Computed sequence variants of a minibinder against the flagellar protein FlbD

The target was the flagellar protein FlbD from Myxococcia, and the binder was a 79-residue minibinder.

Target sequence: MIWVTRLDGERVLLNDDQVLFVEATHDTLLVLSSGDRLRILESPEELVDRVAQWRQRIMGLSLLHELEPDPIGPGE

Starting binder sequence, the first template: SRRYSKKEFLLMIMKYDLEMAKKAKSKREKLRLFLSAKSLFYEFMKELAEEDDDSEETLKMKKEFEELFVELYRILRAN

Co-folded model of the target and the binder:
Amino acid sequence: MIWVTRLDGERVLLNDDQVLFVEATHDTLLVLSSGDRLRILESPEELVDRVAQWRQRIMGLSLLHELEPDPIGPGE
Amino acid sequence: SRRYSKKEFLLMIMKYDLEMAKKAKSKREKLRLFLSAKSLFYEFMKELAEEDDDSEETLKMKKEFEELFVELYRILRAN
Repeated sequence: MIWVTRLDGERVLLNDDQVLFVEATHDTLLVLSSGDRLRILESPEELVDRVAQWRQRIMGLSLLHELEPDPIGPGE
Repeated sequence: SRRYSKKEFLLMIMKYDLEMAKKAKSKREKLRLFLSAKSLFYEFMKELAEEDDDSEETLKMKKEFEELFVELYRILRAN
């Protein structure tokens, strides 16, 4: 889940799992699996950056749960 | 205009993770990146299975994804 910005400046929370295509011109068009279309200000590269950081954050939370008693030992 | 498929998008994320892996300093950062890469690998393989597509373009992307994953694994494990 990442924040993106519509052309009018409205911030929208995007579920990146629903993105089917990304089409870039001077703005970015997202085609969702529902068939809906969303036009945003962020570039494809900015989307990748935010999605990658979000995924790493989620993995960090999952890691804390699994390693509660001994955080690093067996994962090497 | 440029169009990026779901597979291409996942590949771009894997490349980002690889660049972060080259800069990672702590074991905890490295482990987070490895878990992210493993998750991406599952998602990419799921996309391949759903498409059931053996085109040259798809096979090239699969090979590239596998090579990136292997490289990321080597960097993060540091033997």

Every structure and every binding outcome reported here was computed from models of the two proteins together; none was measured.

Once p.Arg3Thr was made in the starting binder, the interaction with the target was predicted to be preserved as in the template. Residue 3 lies in the binder's short N-terminal strand, where the mutation exchanged a long, positively charged side chain for a small polar one. Neither version was modelled in a pose reliable enough to assign contacts, so the result could not be explained at the level of residues. The template was left unchanged.

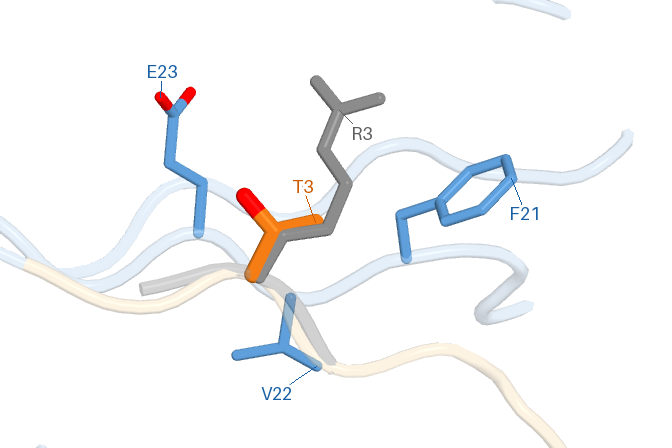
Close-up of p.Arg3Thr near target residues Phe21, Val22 and Glu23, with the old side chain in gray, the new one in orange and the target's residues in blue. Dashes in these pictures mark polar contacts in a single prediction; the text goes by what most predictions agree on, which may be fewer bonds.

Where p.Arg3Met was made, the binder's predicted affinity was likewise preserved. This variant placed a flexible, uncharged, hydrophobic side chain at the same strand position. Again the pose was too uncertain to say what either residue touched, and the template stayed as it was.

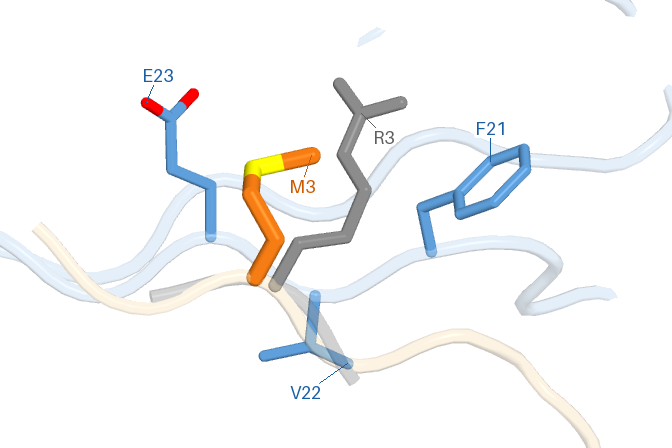
Close-up of p.Arg3Met, with target residues Phe21, Val22 and Glu23.

With p.Arg3Asn, p.Met12Val and p.Arg32Gln combined, the binder was predicted to hold the target less firmly. The mutations fell in the strand, the first helix and the second helix, respectively. They removed two positive charges and shortened one hydrophobic side chain, but no contacts could be assigned before or after. The loss therefore belongs to the combination, and no single mutation can be blamed. The variant was set aside.

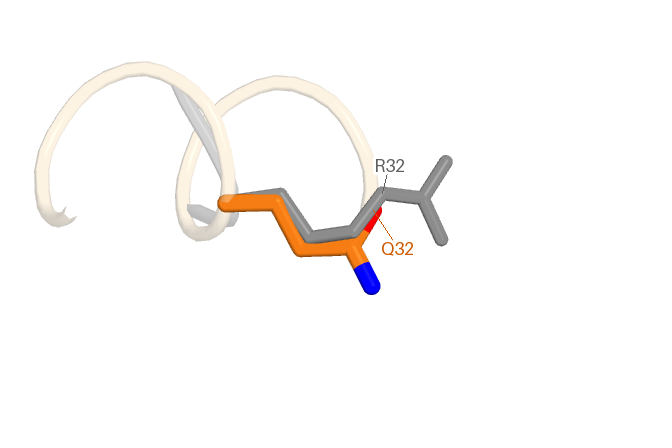
Close-up of p.Arg32Gln, with the old binder laid onto the new pose and no target residue close enough to be drawn.

Provided p.Lys27Glu was present, the binder's hold on the target was expected to stay as it was. The mutation reversed the charge of a residue in the second helix. Without a dependable pose for either version, the models gave no contact-based reason for the indifference. The template was not replaced.

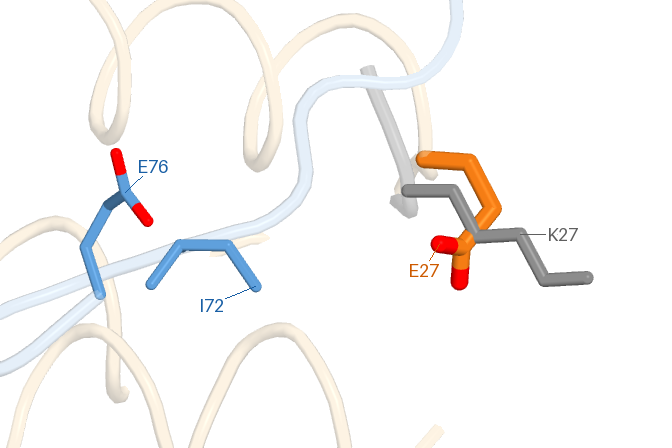
Close-up of p.Lys27Glu, with target residues Ile72 and Glu76.

What happened to binding with p.Leu31Asn, according to the prediction, was that it stayed put. Here a hydrophobic residue of the second helix became polar. The contacts were unresolved in both versions, so this result says little about what the position would need in a well-defined complex. The template was retained.

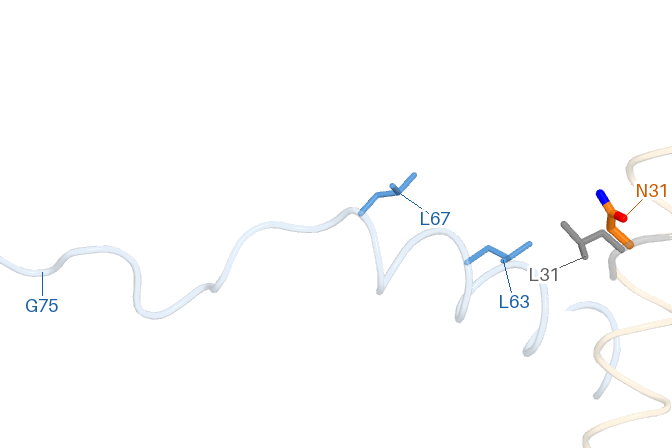
Close-up of p.Leu31Asn, with target residues Leu63, Leu67 and Gly75.

Once p.Met12Glu was made, the interaction with the target was predicted to be undermined. Residue 12 sits in the first helix, and the mutation replaced a hydrophobic side chain with a negatively charged one. No contacts could be assigned, but the loss would be consistent with a nonpolar setting that accommodates charge poorly. The variant was not carried forward.

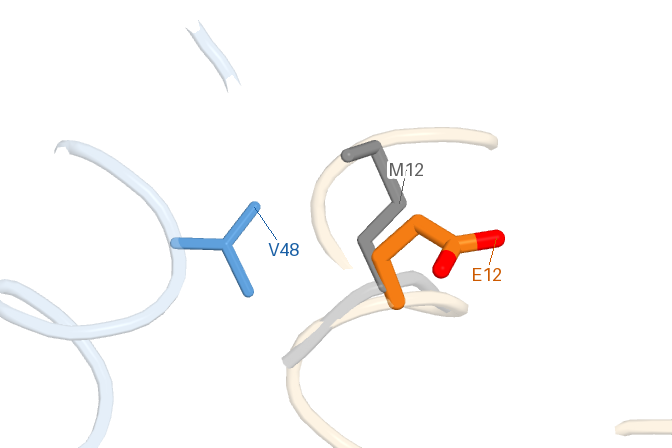
Close-up of p.Met12Glu, with target residue Val48.

Where p.Arg3Phe, p.Phe9Val and p.Leu33Gln were made together, the binder's predicted affinity slipped. The set added an aromatic ring in the strand, removed one from the first helix and introduced a polar side chain in the second. With no reliable pose on either side of the comparison, the decline could not be divided among the three. The template remained in place.

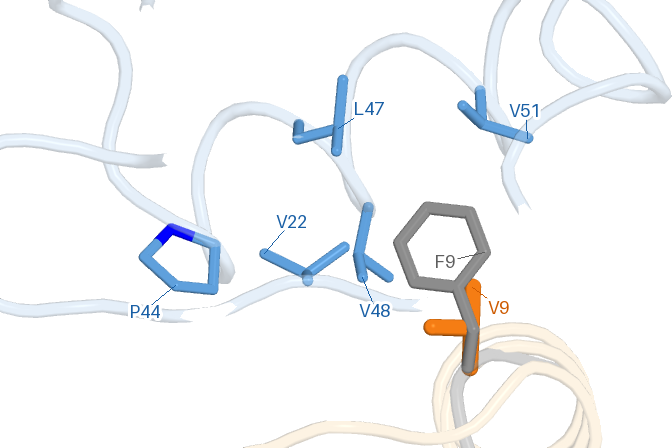
Close-up of p.Phe9Val, with target residues Val22, Pro44, Leu47, Val48 and Val51.

With p.Arg32Lys, the binder was predicted to hold the target just as firmly. This mutation in the second helix kept the positive charge. The template's contacts were still undefined, whereas Lys32 was modelled against the target's Met59 and Gly60. That contact brought no predicted gain, and the template did not change.

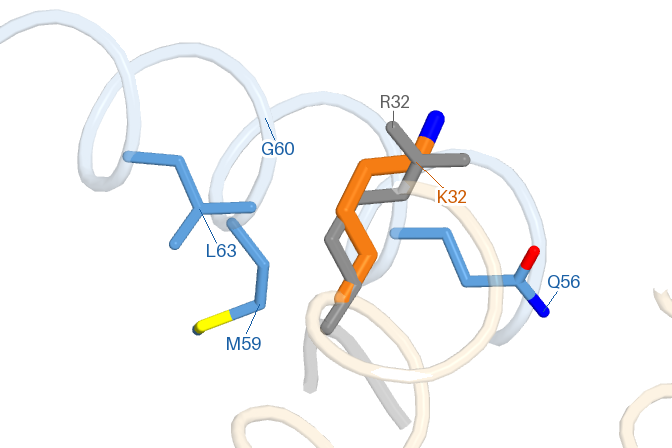
Close-up of p.Arg32Lys, with target residues Gln56, Met59, Gly60 and Leu63.

Provided p.Tyr16Arg was present, the binder's hold on the target was predicted to tighten. Residue 16 is in the first helix. What Tyr16 had been doing was unclear, but Arg16 was modelled in a salt bridge with the target's Asp49 and against its Ala52. A positive side chain facing an acidic residue is a likely reason for the improvement. The variant became the new template, carrying Arg16 forward.

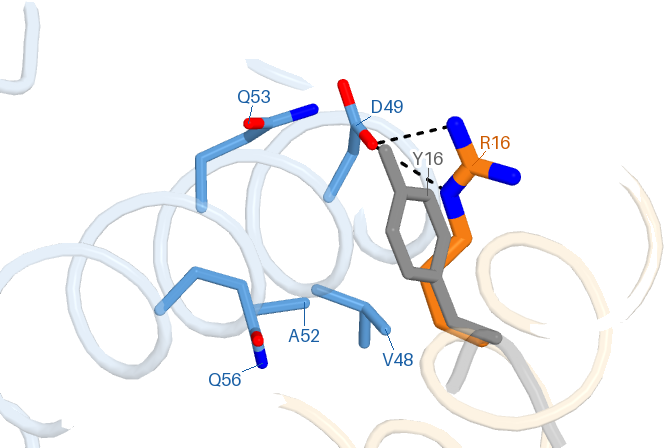
Close-up of p.Tyr16Arg, with target residues Val48, Asp49, Ala52, Gln53 and Gln56.

What happened to binding with p.Arg2Lys was that it was predicted to stay put. Residue 2 is in the binder's strand, and both Arg2 and Lys2 met the target's Ala24 through a hydrogen bond between the two backbones. Because that bond does not involve the side chain, the exchange of one positive residue for another probably mattered little. Arg2 was kept.

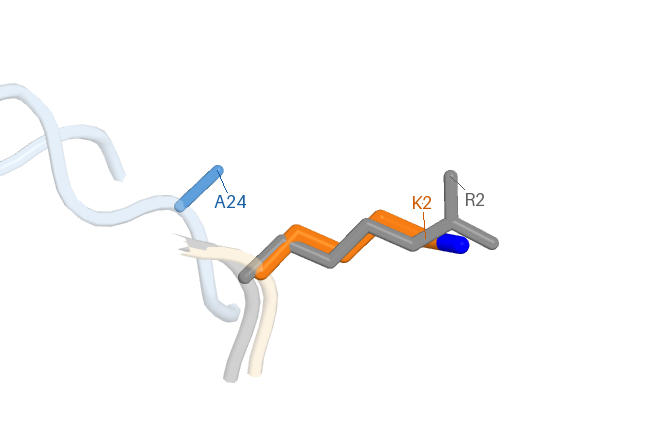
Close-up of p.Arg2Lys, with target residue Ala24.

Once p.Lys6Arg was made, the interaction with the target was predicted to be strengthened by a large margin. At the start of the first helix, the Lys6 side chain had hydrogen-bonded to the backbone of the target's Asp17 and Val19. Arg6 bonded to the backbone of Asp16 and Val19 instead, and also lay against Asp17 and Leu20. A backbone-to-backbone hydrogen bond with Leu20 was present in both. The larger arginine side chain, with more hydrogen-bonding capacity, may explain the gain. Arg6 joined Arg16 in the new template.

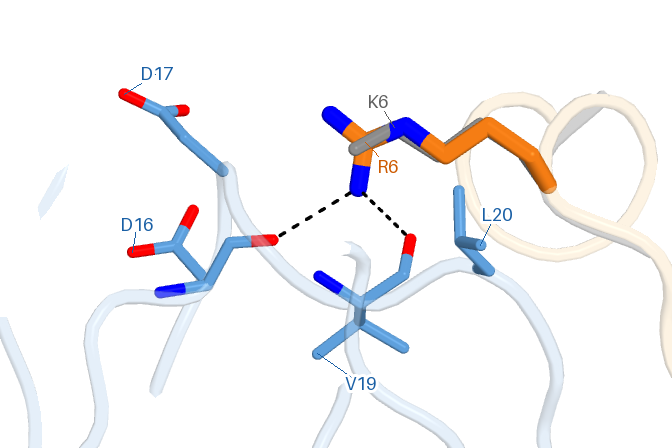
Close-up of p.Lys6Arg, with target residues Asp16, Asp17, Val19 and Leu20.

Where p.Phe9Val was made, the binder's predicted affinity slipped a long way. In the template, Phe9 of the first helix rested against the target's Val19, Val22, Leu47 and Val48. Val9 kept only marginal contact with Val22 and Val48. The smaller side chain probably left much of this hydrophobic surface uncovered. Phe9 was retained.

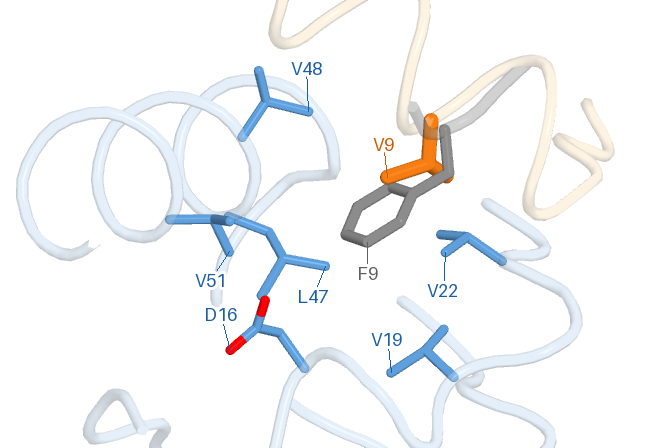
Close-up of p.Phe9Val, with target residues Asp16, Val19, Val22, Leu47, Val48 and Val51.

With p.Arg6His, p.Arg28Asn and p.Ser36Pro combined, the binder was predicted to hold the target much less firmly. His6 kept the backbone bond with the target's Leu20 and a contact with that residue, but lost the side-chain hydrogen bonds to the backbone of Asp16 and Val19. Asn28, in the second helix, made only slight contact with Leu64, where Arg28 had made no lasting one. In the same helix, Pro36 lay against the target's Arg55, Gln56 and Met59 but gave up the hydrogen bond Ser36 had made to Arg55. Elsewhere, the binder's Ser39 gained contact with Met59, while its Leu31 lost Leu63 and its Arg32 lost Met59. Fewer polar bonds may have contributed, though the share of each mutation is unknown. The template stood.

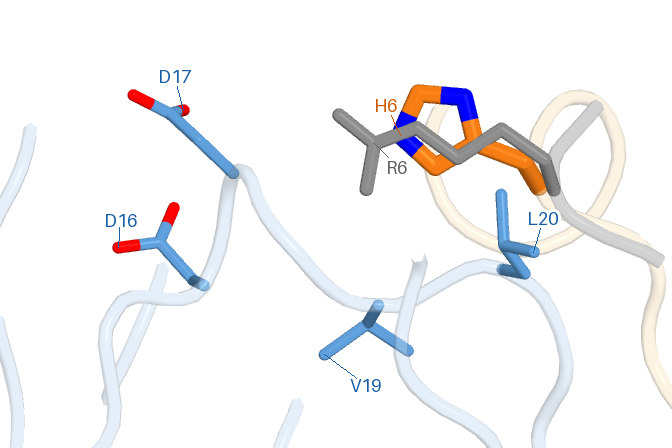
Close-up of p.Arg6His, with target residues Asp16, Asp17, Val19 and Leu20.

Provided p.Leu33Asn was present, the binder's hold on the target was predicted to tighten. Leu33, in the second helix, had simply rested against the target's Gln56. Asn33 hydrogen-bonded to the same residue through both its backbone and its side chain. The binder's Asp17 also gained a hydrogen bond to Gln56, and its Met20 a contact with Gln53. A polar partner for a polar glutamine plausibly accounts for the gain. The template now included Asn33.

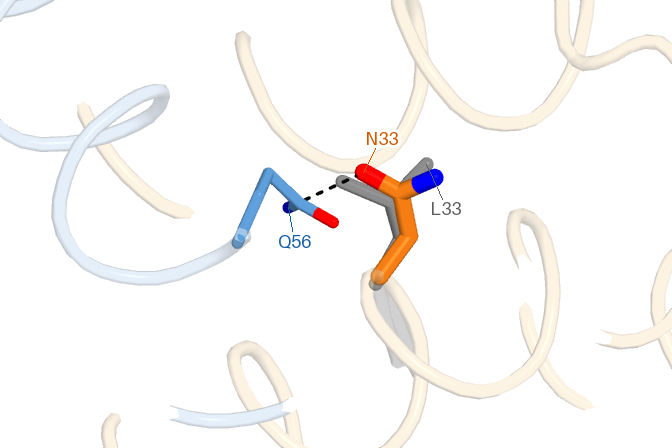
Close-up of p.Leu33Asn, with target residue Gln56.

What happened to binding with p.Arg28Phe, p.Arg32Ser and p.Ser39Gln together was that it was predicted to go up. All three lie in the second helix. Arg28 had only grazed the target's Leu63 and Leu64, whereas Phe28 settled against both and against Gly60. Ser32 kept Arg32's contacts with Gln56 and Met59 but lost the one with Gly60. Gln39 turned a faint contact with Arg55 and Met59 into a hydrogen bond to Arg55 and a firmer contact with Met59. The binder's Asp17 lost its hydrogen bond to Gln56. Added hydrophobic contact at residue 28 may have helped, but the mutations were not separated. All three entered the template.

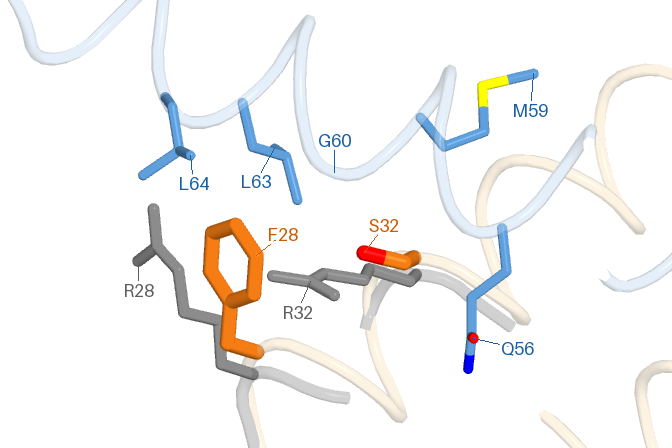
Close-up of p.Arg32Ser and p.Arg28Phe, with target residues Gln56, Met59, Gly60, Leu63 and Leu64.

Once p.Arg3Thr was made again, now in this improved template, the interaction with the target was predicted to be preserved. Arg3 lay against the target's Phe21 and Glu23; Thr3 kept Phe21 and lost Glu23. The contact with Glu23 therefore seems to have contributed little. Arg3 was kept.

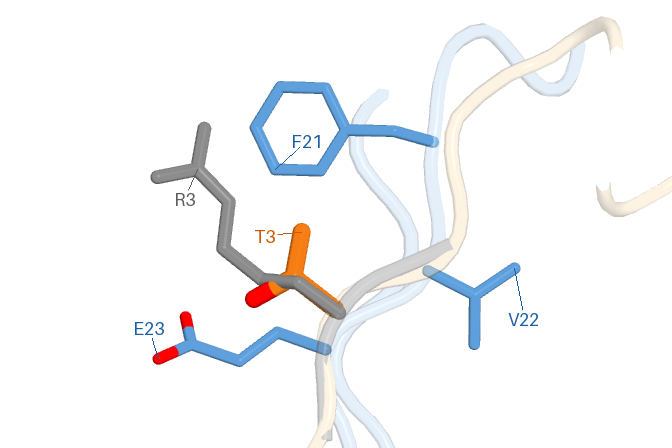
Close-up of p.Arg3Thr in the later template, with target residues Phe21, Val22 and Glu23.

Where p.Leu48Ala was made, the binder's predicted affinity was preserved. Neither side chain at this position in the second helix made lasting contact with the target, which fits the absence of an effect. A salt bridge appeared between the binder's Arg3 and the target's Glu23, without a predicted benefit. Leu48 was kept.

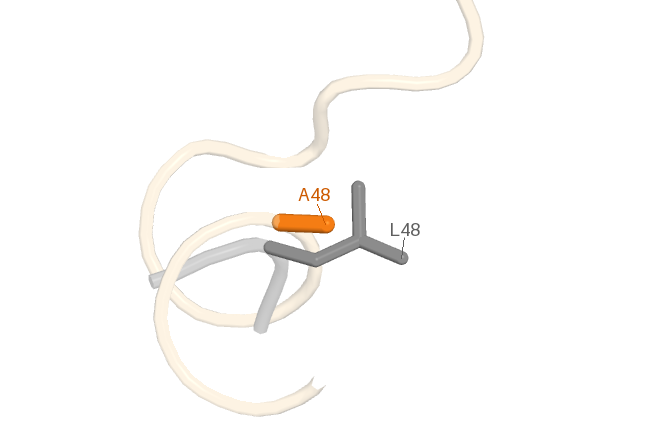
Close-up of p.Leu48Ala, with no target residue close enough to be drawn.

The best design overall was thus the template carrying p.Lys6Arg, p.Tyr16Arg, p.Arg28Phe, p.Arg32Ser, p.Leu33Asn and p.Ser39Gln. It was predicted to bind far better than the starting binder, in a confidently modelled pose.

Final binder sequence: SRRYSRKEFLLMIMKRDLEMAKKAKSKFEKLSNFLSAKQLFYEFMKELAEEDDDSEETLKMKKEFEELFVELYRILRAN

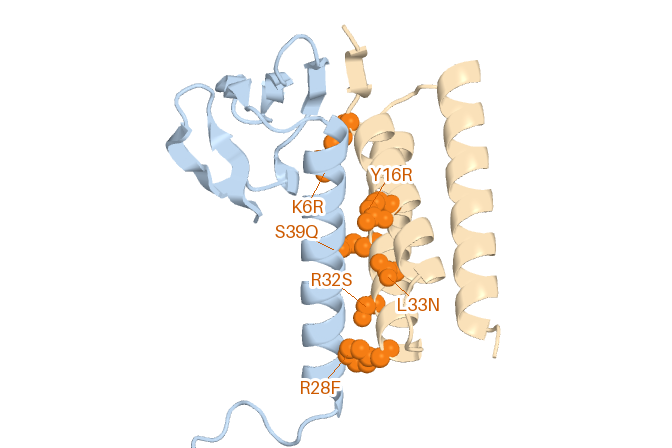
The whole final complex, with the target in pale blue, the binder in pale orange and the side chains that differ from the start as orange spheres.

Taken together, the predictions favor a binder that meets FlbD with a short strand and two helices. In the strand, backbone hydrogen bonds to the target's Val22 and Ala24 come from binder residues 4 and 2. Side chains there appear less critical: residue 2 tolerated lysine, and residue 3 tolerated threonine and methionine.

The first helix carries the clearest requirements. Position 6 favors arginine over lysine, near the backbone of the target's Asp16 and Val19; histidine appeared only in a losing combination. Position 9 needs a large hydrophobic side chain such as phenylalanine, to cover Val19, Val22, Leu47 and Val48. Position 12 favors methionine, which rests against Val48, and glutamate should be avoided. Position 16 favors arginine, opposite Asp49.

On the second helix, asparagine at position 33 suits the target's Gln56. Phenylalanine at 28, serine at 32 and glutamine at 39 are favored only as a set, facing the stretch from Arg55 to Leu64. Ser36 hydrogen-bonds to Arg55, and proline there is a doubtful choice, having been tried only alongside other changes. The main things to avoid are shrinking the aromatic residue at position 9 and placing a negative charge at position 12.